Scientist: The target is a YkgJ family cysteine cluster protein from Novosphingobium: MIQTNPYEIARLAAFKGVSAAEFREHWTEGGAGTTLARTEADVCVFLGDQGCTVHPARPLVCRLYPLGRRRAGDGTEHWLRLDPHPLSAGTFGTDGTIADYVEAQGAQPFIAAADAYAEWVNVARDAMAPLPGGTAGGAAVFDLLDLDAAVAAHCAATGAEEPADPAKRLDIHLALLYAQLDKLSSQA

The starting minibinder is: SNVDIKIDFDEDGIHISQSVDFDNLSDDDVEELRRQYKFIRFAYGAYKFEDNEEQQELLRRIEEVLQ

Co-folded model of the target and the binder:
Amino acid sequence: MIQTNPYEIARLAAFKGVSAAEFREHWTEGGAGTTLARTEADVCVFLGDQGCTVHPARPLVCRLYPLGRRRAGDGTEHWLRLDPHPLSAGTFGTDGTIADYVEAQGAQPFIAAADAYAEWVNVARDAMAPLPGGTAGGAAVFDLLDLDAAVAAHCAATGAEEPADPAKRLDIHLALLYAQLDKLSSQA
Amino acid sequence: SNVDIKIDFDEDGIHISQSVDFDNLSDDDVEELRRQYKFIRFAYGAYKFEDNEEQQELLRRIEEVLQ
């Protein structure tokens, strides 16, 4: 099971040459935009005969495999070795420092995005705790789940030119997500 | 309201308690359920944790309603 964040969906969609909405509809389970589709053999839909067919845009989990990375809410970082999935034919990473492996896999921008979204979720938990369950807590965030759509709508509304740089687009998306939490906190 | 979902989370994942009357959902209830489902999925993508069997069953039931 490969869970994705909005940055990862945007990177995959750009690689496929489709919109994020089209990517979610066709290559995520149930069109939900969070879990990549799997074949009947319970492997990632993008696993081809010669490896991952979206390898340049692969999500963080795929970049770090067979290493796992966990970051606790207090900022503590832990690395562990994951067992291979039974149907995975991939080669394990090379020996060396974790920093060397992260660089070789191009993982740093994906780590930055994952950490930023996890931090936002921690802040969102605090902002939503005083709200009635099932009503205000999640509602407004859903208008912002698609990074590309959120950035496009924001830039159109403000007259700003959309940046092409994925890191700048992520910064805009996070700012919009935090602005939404400020609105929820004012409701408490 | 026939949708009462409380979401809490920590470093180990997302914890959901719910009282949803799946047999008596109004159109407004379905839209609230859709919003909560998207937030739950967003949080799972952000944390990259697997959920437990009870949460997976809840999400499957929600997905059935939203399809």
């Amino acid at each position: 099971m490969i869970q994705t964040n909005p940055y990862e969906i945007a990177r995959l969609a750009a690689f496929k040459g489709v919109s994020a909405a089209e990517f979610r509809e066709h290559w995520t389970e149930g069109g939900a935009g969070t879990t990549l589709a799997r074949t009947e053999a319970d492997v990632c839909v993008f696993l081809g005969d010669q490896g991952c067919t979206v390898h340049p845009a692969r999500p963080l989990v795929c970049r770090l495999y067979p290493l796992g990375r966990r970051r606790a809410g207090d900022g503590t970082e832990h690395w562990l070795r994951l067992d291979p999935h039974p149907l995975s034919a991939g080669t394990f990473g090379t020996d060396g420092t974790i920093a060397d492996y992260v660089e070789a896999q191009g993982a740093q921008p994906f780590i930055a995005a994952a950490d930023a979204y996890a931090e936002w979720v921690n802040v969102a938990r605090d902002a939503m705790a005083p709200l009635p369950g099932g009503t205000a807590g999640g509602a407004a965030v859903f208008d912002l789940l698609d990074l590309d759509a959120a950035v496009a709508a924001h830039c159109a509304a403000t007259g700003a030119e959309e940046p092409a740089d994925p890191a700048k687009r992520l910064d805009i998306h996070l700012a919009l997500l935090y602005a939404q939490l400020d609105k929820l906190s004012s409701q408490a | 309201s026939n949708v009462d979902i409380k979401i809490d989370f920590d470093e180990d994942g997302i914890h959901i308690s719910q009282s949803v009357d799946f047999d008596n959902l109004s159109d407004d209830d379905v839209e609230e359920l859709r919003r909560q489902y998207k937030f739950i999925r967003f949080a799972y993508g952000a944390y990259k944790f697997e959920d437990n069997e009870e949460q997976q069953e809840l999400l499957r039931r929600i997905e059935e309603v939203l399809q």

All structures and binding effects here are computed and would need confirming by experiment.

The first round is Tyr37→Met, in the binder's first helix. What happens?

Colleague: The starting design has no reliable placement on the target, so Tyr37's contacts are unknown. The swap is predicted to be neutral and is not kept. The variant's placement is uncertain too.

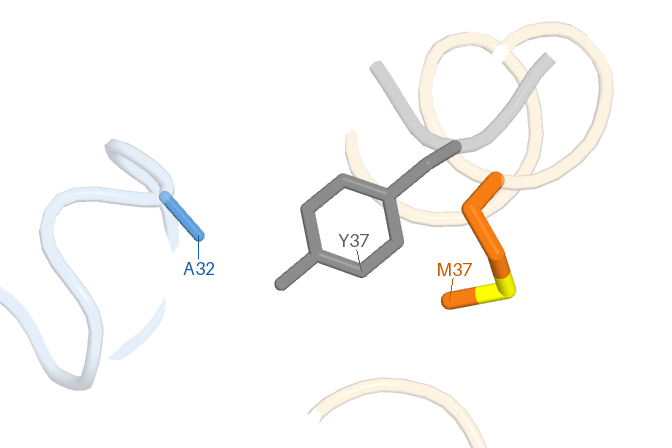
Tyr37→Met near target Ala32, with the old side chain gray, the new one orange and the target blue. Dashes in these pictures mark polar contacts in a single prediction; only those that persist from model to model count as bonds in the text.

Scientist: What about Phe42→Glu, in the same helix?

Colleague: Phe42's partners are also unknown at this stage. The variant ranks lower and is dropped. Losing a hydrophobic ring for a charge may be costly, but there are no dependable contacts to explain it.

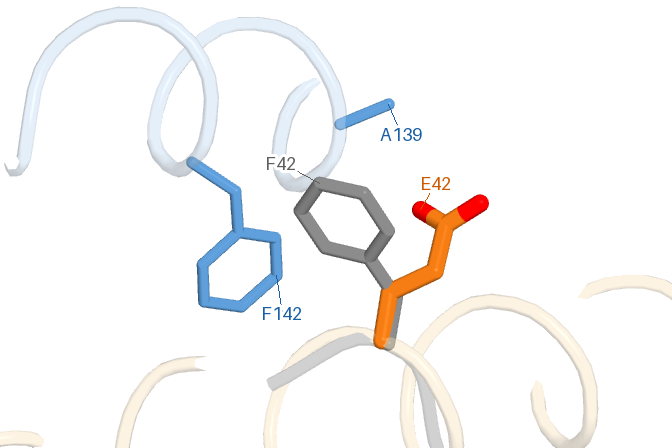
Phe42→Glu near target Ala139 and Phe142, with the old binder laid onto the new pose.

Scientist: And Asp51→Pro, in the loop after that helix?

Colleague: Asp51 cannot be placed either. This variant ranks higher and becomes the best design so far. The model now settles on a pose, with Pro51 against target Met1. Proline restricts the backbone, which may hold the loop in a useful shape.

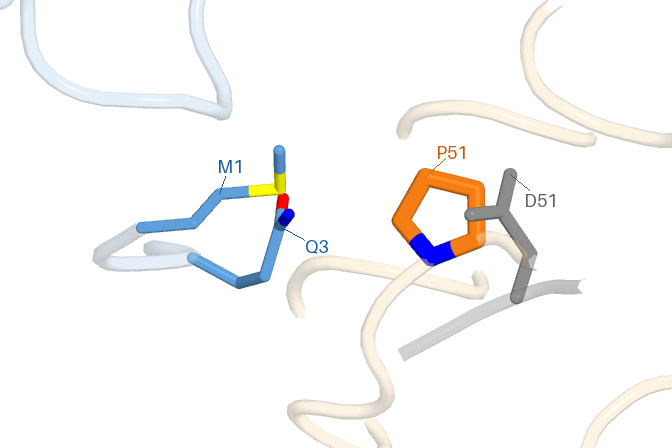
Asp51→Pro beside target Met1 and Gln3.

Scientist: How does Lys48→Thr fare in that loop?

Colleague: Lys48 forms a salt bridge with target Glu8 and a hydrogen bond to the backbone of target Gln3. The swap is predicted to be deleterious, so lysine stays. Threonine only grazes target Val61 and Arg69; short and uncharged, it probably cannot replace those bonds.

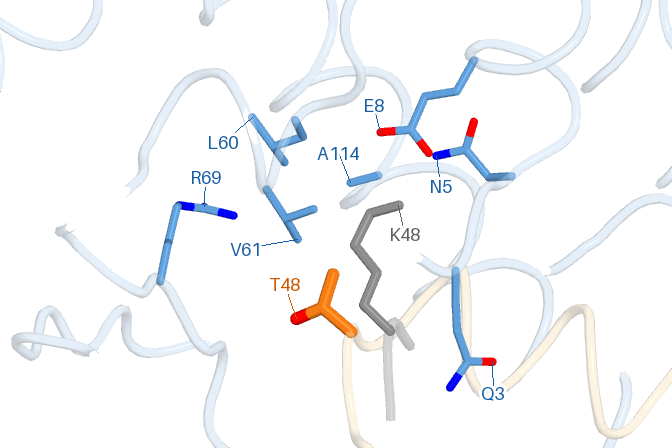
Lys48→Thr among target Gln3, Glu8, Val61 and Arg69.

Scientist: Suppose helix and loop change together, as Glu32→His/Lys38→Ile/Lys48→Ala?

Colleague: Glu32 rests on target Ala136, Lys38 brushes target Phe142 and Leu145, and Lys48 bonds as before. The combination ranks lower and is discarded. The pose shifts, Ile38 meets target Val141, and His32 and Ala48 make only faint contact. Losing Lys48's bonds may contribute, though the effects cannot be separated.

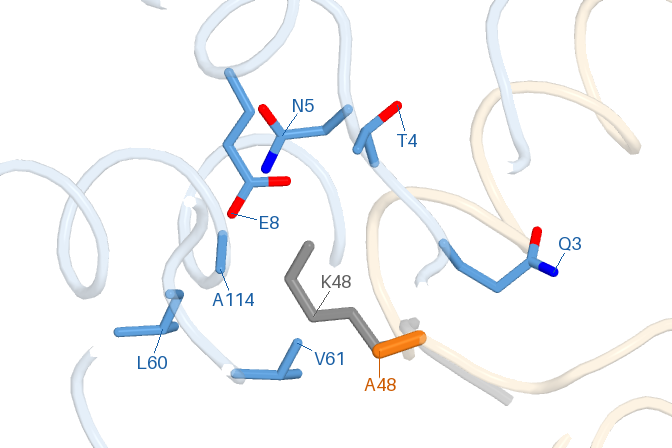
Lys48→Ala near target Gln3, Glu8 and Val61.

Scientist: What does Phe9→Ile do in the binder's first strand?

Colleague: Phe9 lies against target Val121 and Arg125, its backbone hydrogen-bonding to the latter. By the model, the variant is more likely to bind, and it is carried forward. Ile9 itself hardly touches the target. Binder Lys48 gains contact with target Val61, while binder Tyr37 and Arg41 leave target Ala32. These contacts don't readily explain the gain.

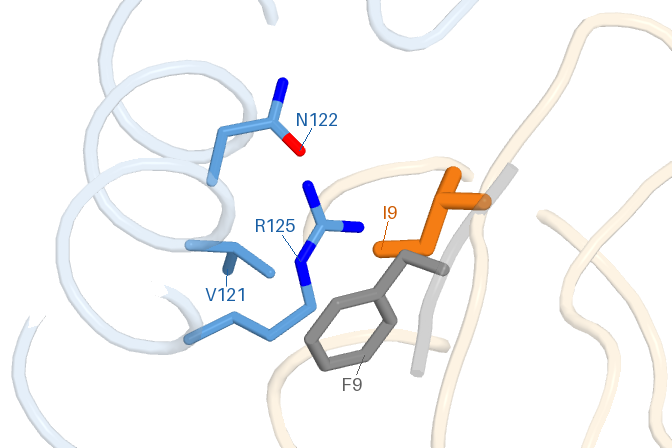
Phe9→Ile beside target Val121, Asn122 and Arg125.

Scientist: And Tyr47→Val, at the end of the first helix?

Colleague: Tyr47 sits against Ala118 and Val121 in a target helix, hydrogen-bonding to the Ala118 backbone and to Asn122. The variant ranks far lower, so tyrosine remains. Valine keeps only the packing against Ala118, suggesting that the ring's reach and its hydroxyl matter.

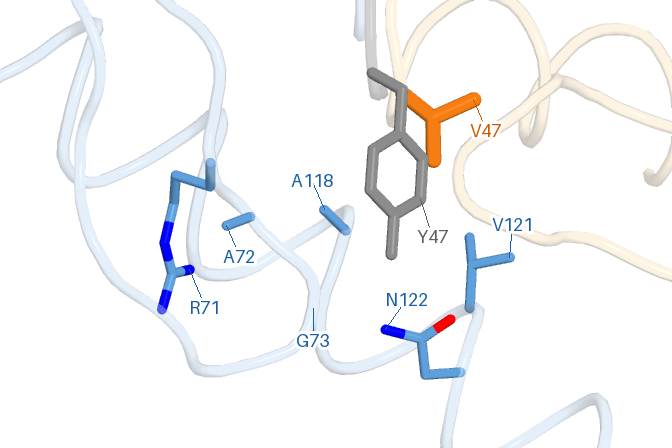
Tyr47→Val with target Ala118, Val121 and Asn122.

Scientist: What about its neighbor, Ala46→Gly?

Colleague: Ala46 nestles against target Tyr117. The swap is predicted to be strongly deleterious and is dropped. Glycine merely skims target Ala114, Tyr117 and Ala118. Removing the methyl group probably leaves a gap and makes the binder's helix less stable.

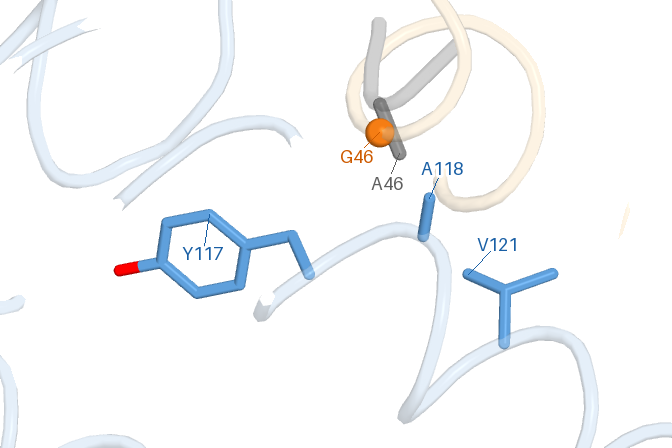
Ala46→Gly facing target Tyr117, Ala118 and Val121.

Scientist: How does the round with Glu32→Asp/Phe39→Asn/Gly45→Asn go, all in that helix?

Colleague: Glu32 now contacts target Gly133, Phe39 covers target Val121, Ala124, Arg125 and Phe142, and Gly45 lightly touches target Gln3 through Asn5. This variant ranks far lower and is set aside. It has no trustworthy pose. A polar asparagine on a largely hydrophobic patch is a plausible cause, but any of the swaps could contribute.

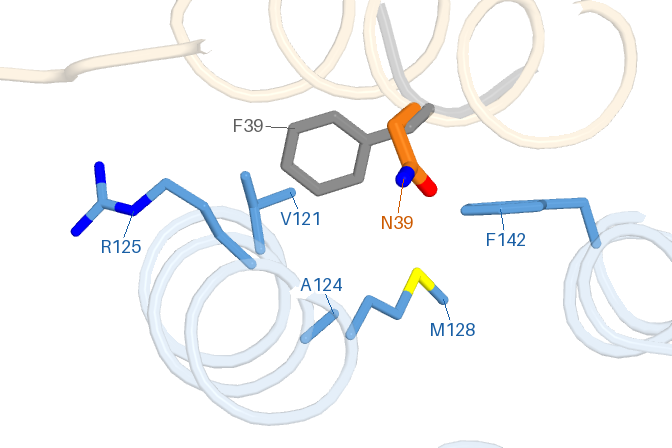
Phe39→Asn laid onto the earlier pose, near target Val121, Arg125 and Phe142.

Scientist: And Tyr44→Phe, also in the helix?

Colleague: Tyr44 just brushes target Gln3. The prediction is neutral, leaving the best design so far unchanged. Phenylalanine makes the same light contact, so the hydroxyl seems to add little.

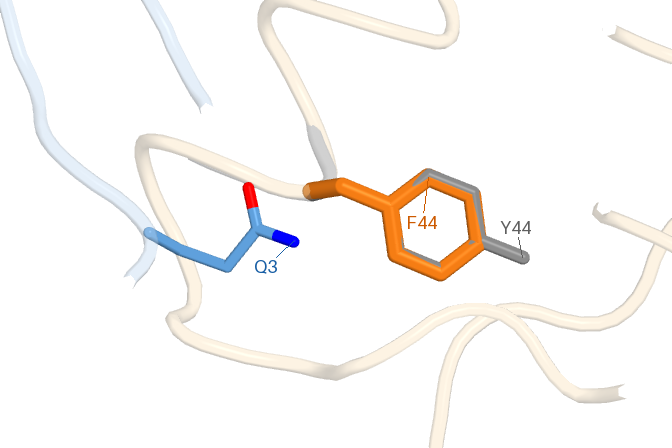
Tyr44→Phe beside target Gln3.

Scientist: What happens with Ala46→Met?

Colleague: This again replaces the methyl against target Tyr117. The model finds the variant much less likely to bind, and alanine is retained. No reliable pose emerges, perhaps because methionine crowds the target helix. Taken with glycine, that suggests a space sized for alanine.

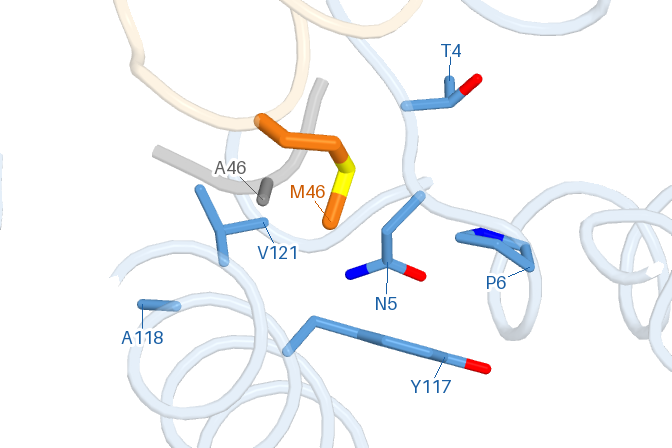
Ala46→Met among target Pro6, Tyr117, Ala118 and Val121.

Scientist: How about Phe39→Ile?

Colleague: Phe39 still covers the target patch around Val121 and Phe142. Isoleucine ranks far lower and is not adopted. The binder can no longer be placed with confidence, so hydrophobicity alone seems insufficient. Isoleucine branches right beside the backbone, which may fit this helical site poorly.

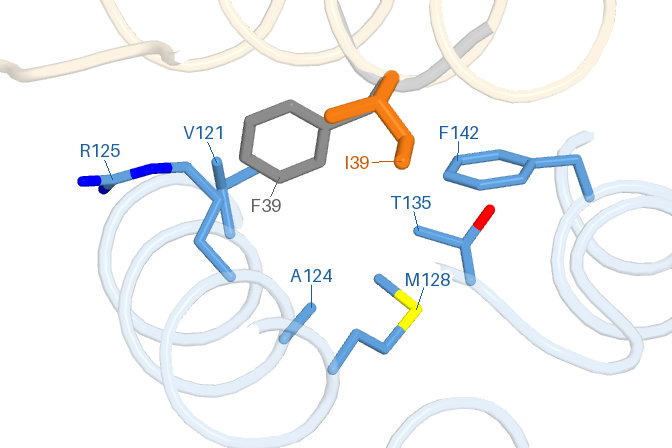
Phe39→Ile near target Val121, Ala124, Arg125 and Phe142.

Scientist: And Phe39→Leu?

Colleague: Starting from those same Phe39 contacts, this swap is predicted to be beneficial and gives the best design so far. Leu39 rests on target Arg125 and Phe142. Binder Ile9 gains a backbone hydrogen bond with target Gly73, and binder Phe42 reaches target Phe142. Leucine is smaller than phenylalanine and suits helices better than isoleucine, which may let neighboring residues settle.

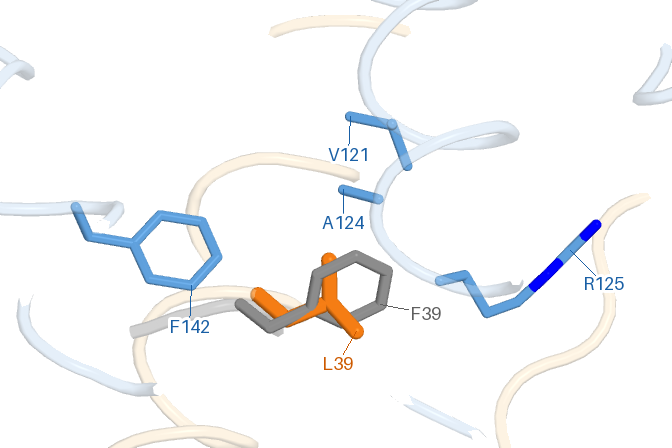
Phe39→Leu with target Val121, Ala124, Arg125 and Phe142.

Scientist: What comes of Ile9→Trp/Lys48→Tyr/Phe49→Met, across strand and loop?

Colleague: Ile9 pairs with target Gly73, Lys48 holds target Gln3, Glu8 and Val61, and Phe49 leans on target Arg70. The set ranks far lower and is rejected. Trp9 and Tyr48 both make new packing contacts and hydrogen bonds, and Met49's backbone bonds to target Gln3. However, the Gly73 pairing, Glu8 salt bridge and Arg70 contact disappear. Those losses may outweigh the gains, though no single swap can be blamed.

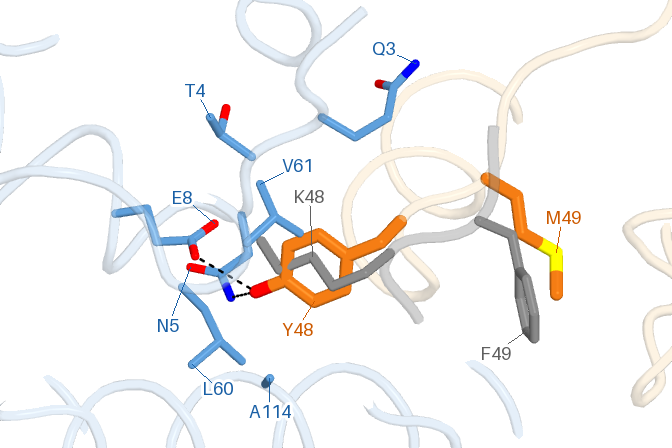
Lys48→Tyr/Phe49→Met near target Gln3, Asn5, Glu8 and Val61.

Scientist: What about Asp10→His/Glu32→Ser/Glu50→Asp?

Colleague: In the strand, Asp10 grazes target Ala72 and Gly73. Glu32 contacts target Gly133, and in the loop Glu50 lies against target Met1 and bonds to its backbone. Together the swaps rank higher, and all are kept. His10 stays peripheral, Ser32 makes a backbone-to-backbone hydrogen bond with Gly133, and Asp50 bonds to target Gln3 while still touching Met1. Binder Arg35 also engages target Leu131. A closer fit to the target's loops may explain it, but the credit belongs to the set.

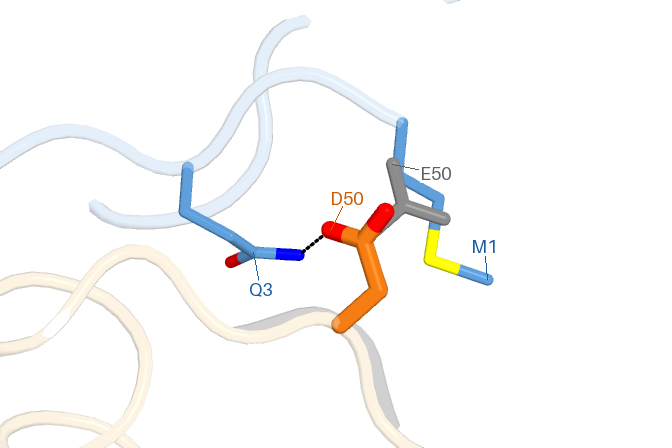
Glu50→Asp beside target Met1 and Gln3.

Scientist: And Leu39→Phe on this background?

Colleague: Leu39 touches target Arg125 and Phe142. Restoring the ring is predicted to be strongly deleterious, so leucine stays. Phenylalanine additionally reaches target Val121, Ala124, Met128 and Thr135, but binder Ile7 and Ile9 lose their backbone hydrogen bonds to target Arg125 and Gly73. The larger side chain may gain its contacts at the strand's expense.

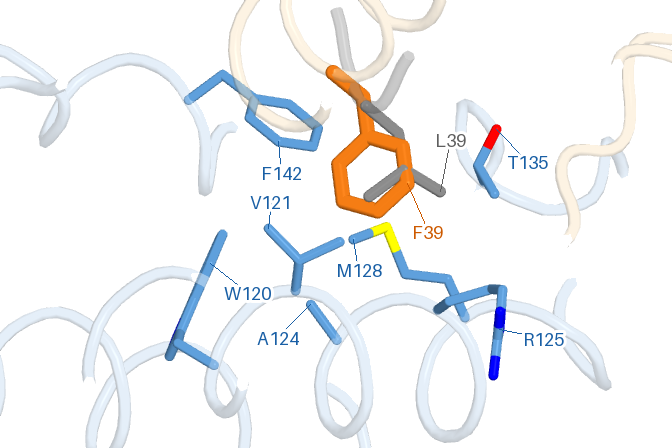
Leu39→Phe among target Val121, Arg125, Met128 and Phe142.

Scientist: Which design is best overall?

Colleague: The one carrying Phe9→Ile/Asp10→His/Glu32→Ser/Phe39→Leu/Glu50→Asp/Asp51→Pro. It ranks far higher than the start and has a confidently predicted interface: SNVDIKIDIHEDGIHISQSVDFDNLSDDDVESLRRQYKLIRFAYGAYKFDPNEEQQELLRRIEEVLQ

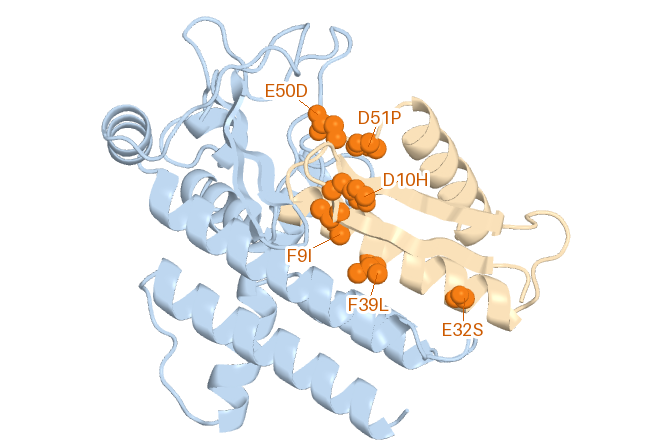
The whole final complex, with the target pale blue, the binder pale orange and side chains that differ from the start as orange spheres.

Scientist: So what does this target want from a binder?

Colleague: The predictions favor a binder helix with closely fitted side chains: leucine at 39 against target Arg125 and Phe142, alanine at 46 against target Tyr117, and tyrosine at 47 bonding to target Ala118 and Asn122. Between them, binder Phe42 fills a hydrophobic patch that includes target Trp120 and Val121.

In the binder's loop, they favor a long, positive Lys48 for target Glu8, and Pro51 beside target Met1. In the strand, they favor Ile9, whose backbone pairs with target Gly73. Binder Ser32 and Arg35 hold the target loop from Leu131 to Gly133, though their individual worth is untested.

The model disfavors a negative charge at binder position 42, glycine or bulk at 46, short side chains at 47 and 48, and isoleucine or phenylalanine at 39. Larger side chains that touch more of the target can still rank lower, apparently when they cost backbone hydrogen bonds or a salt bridge.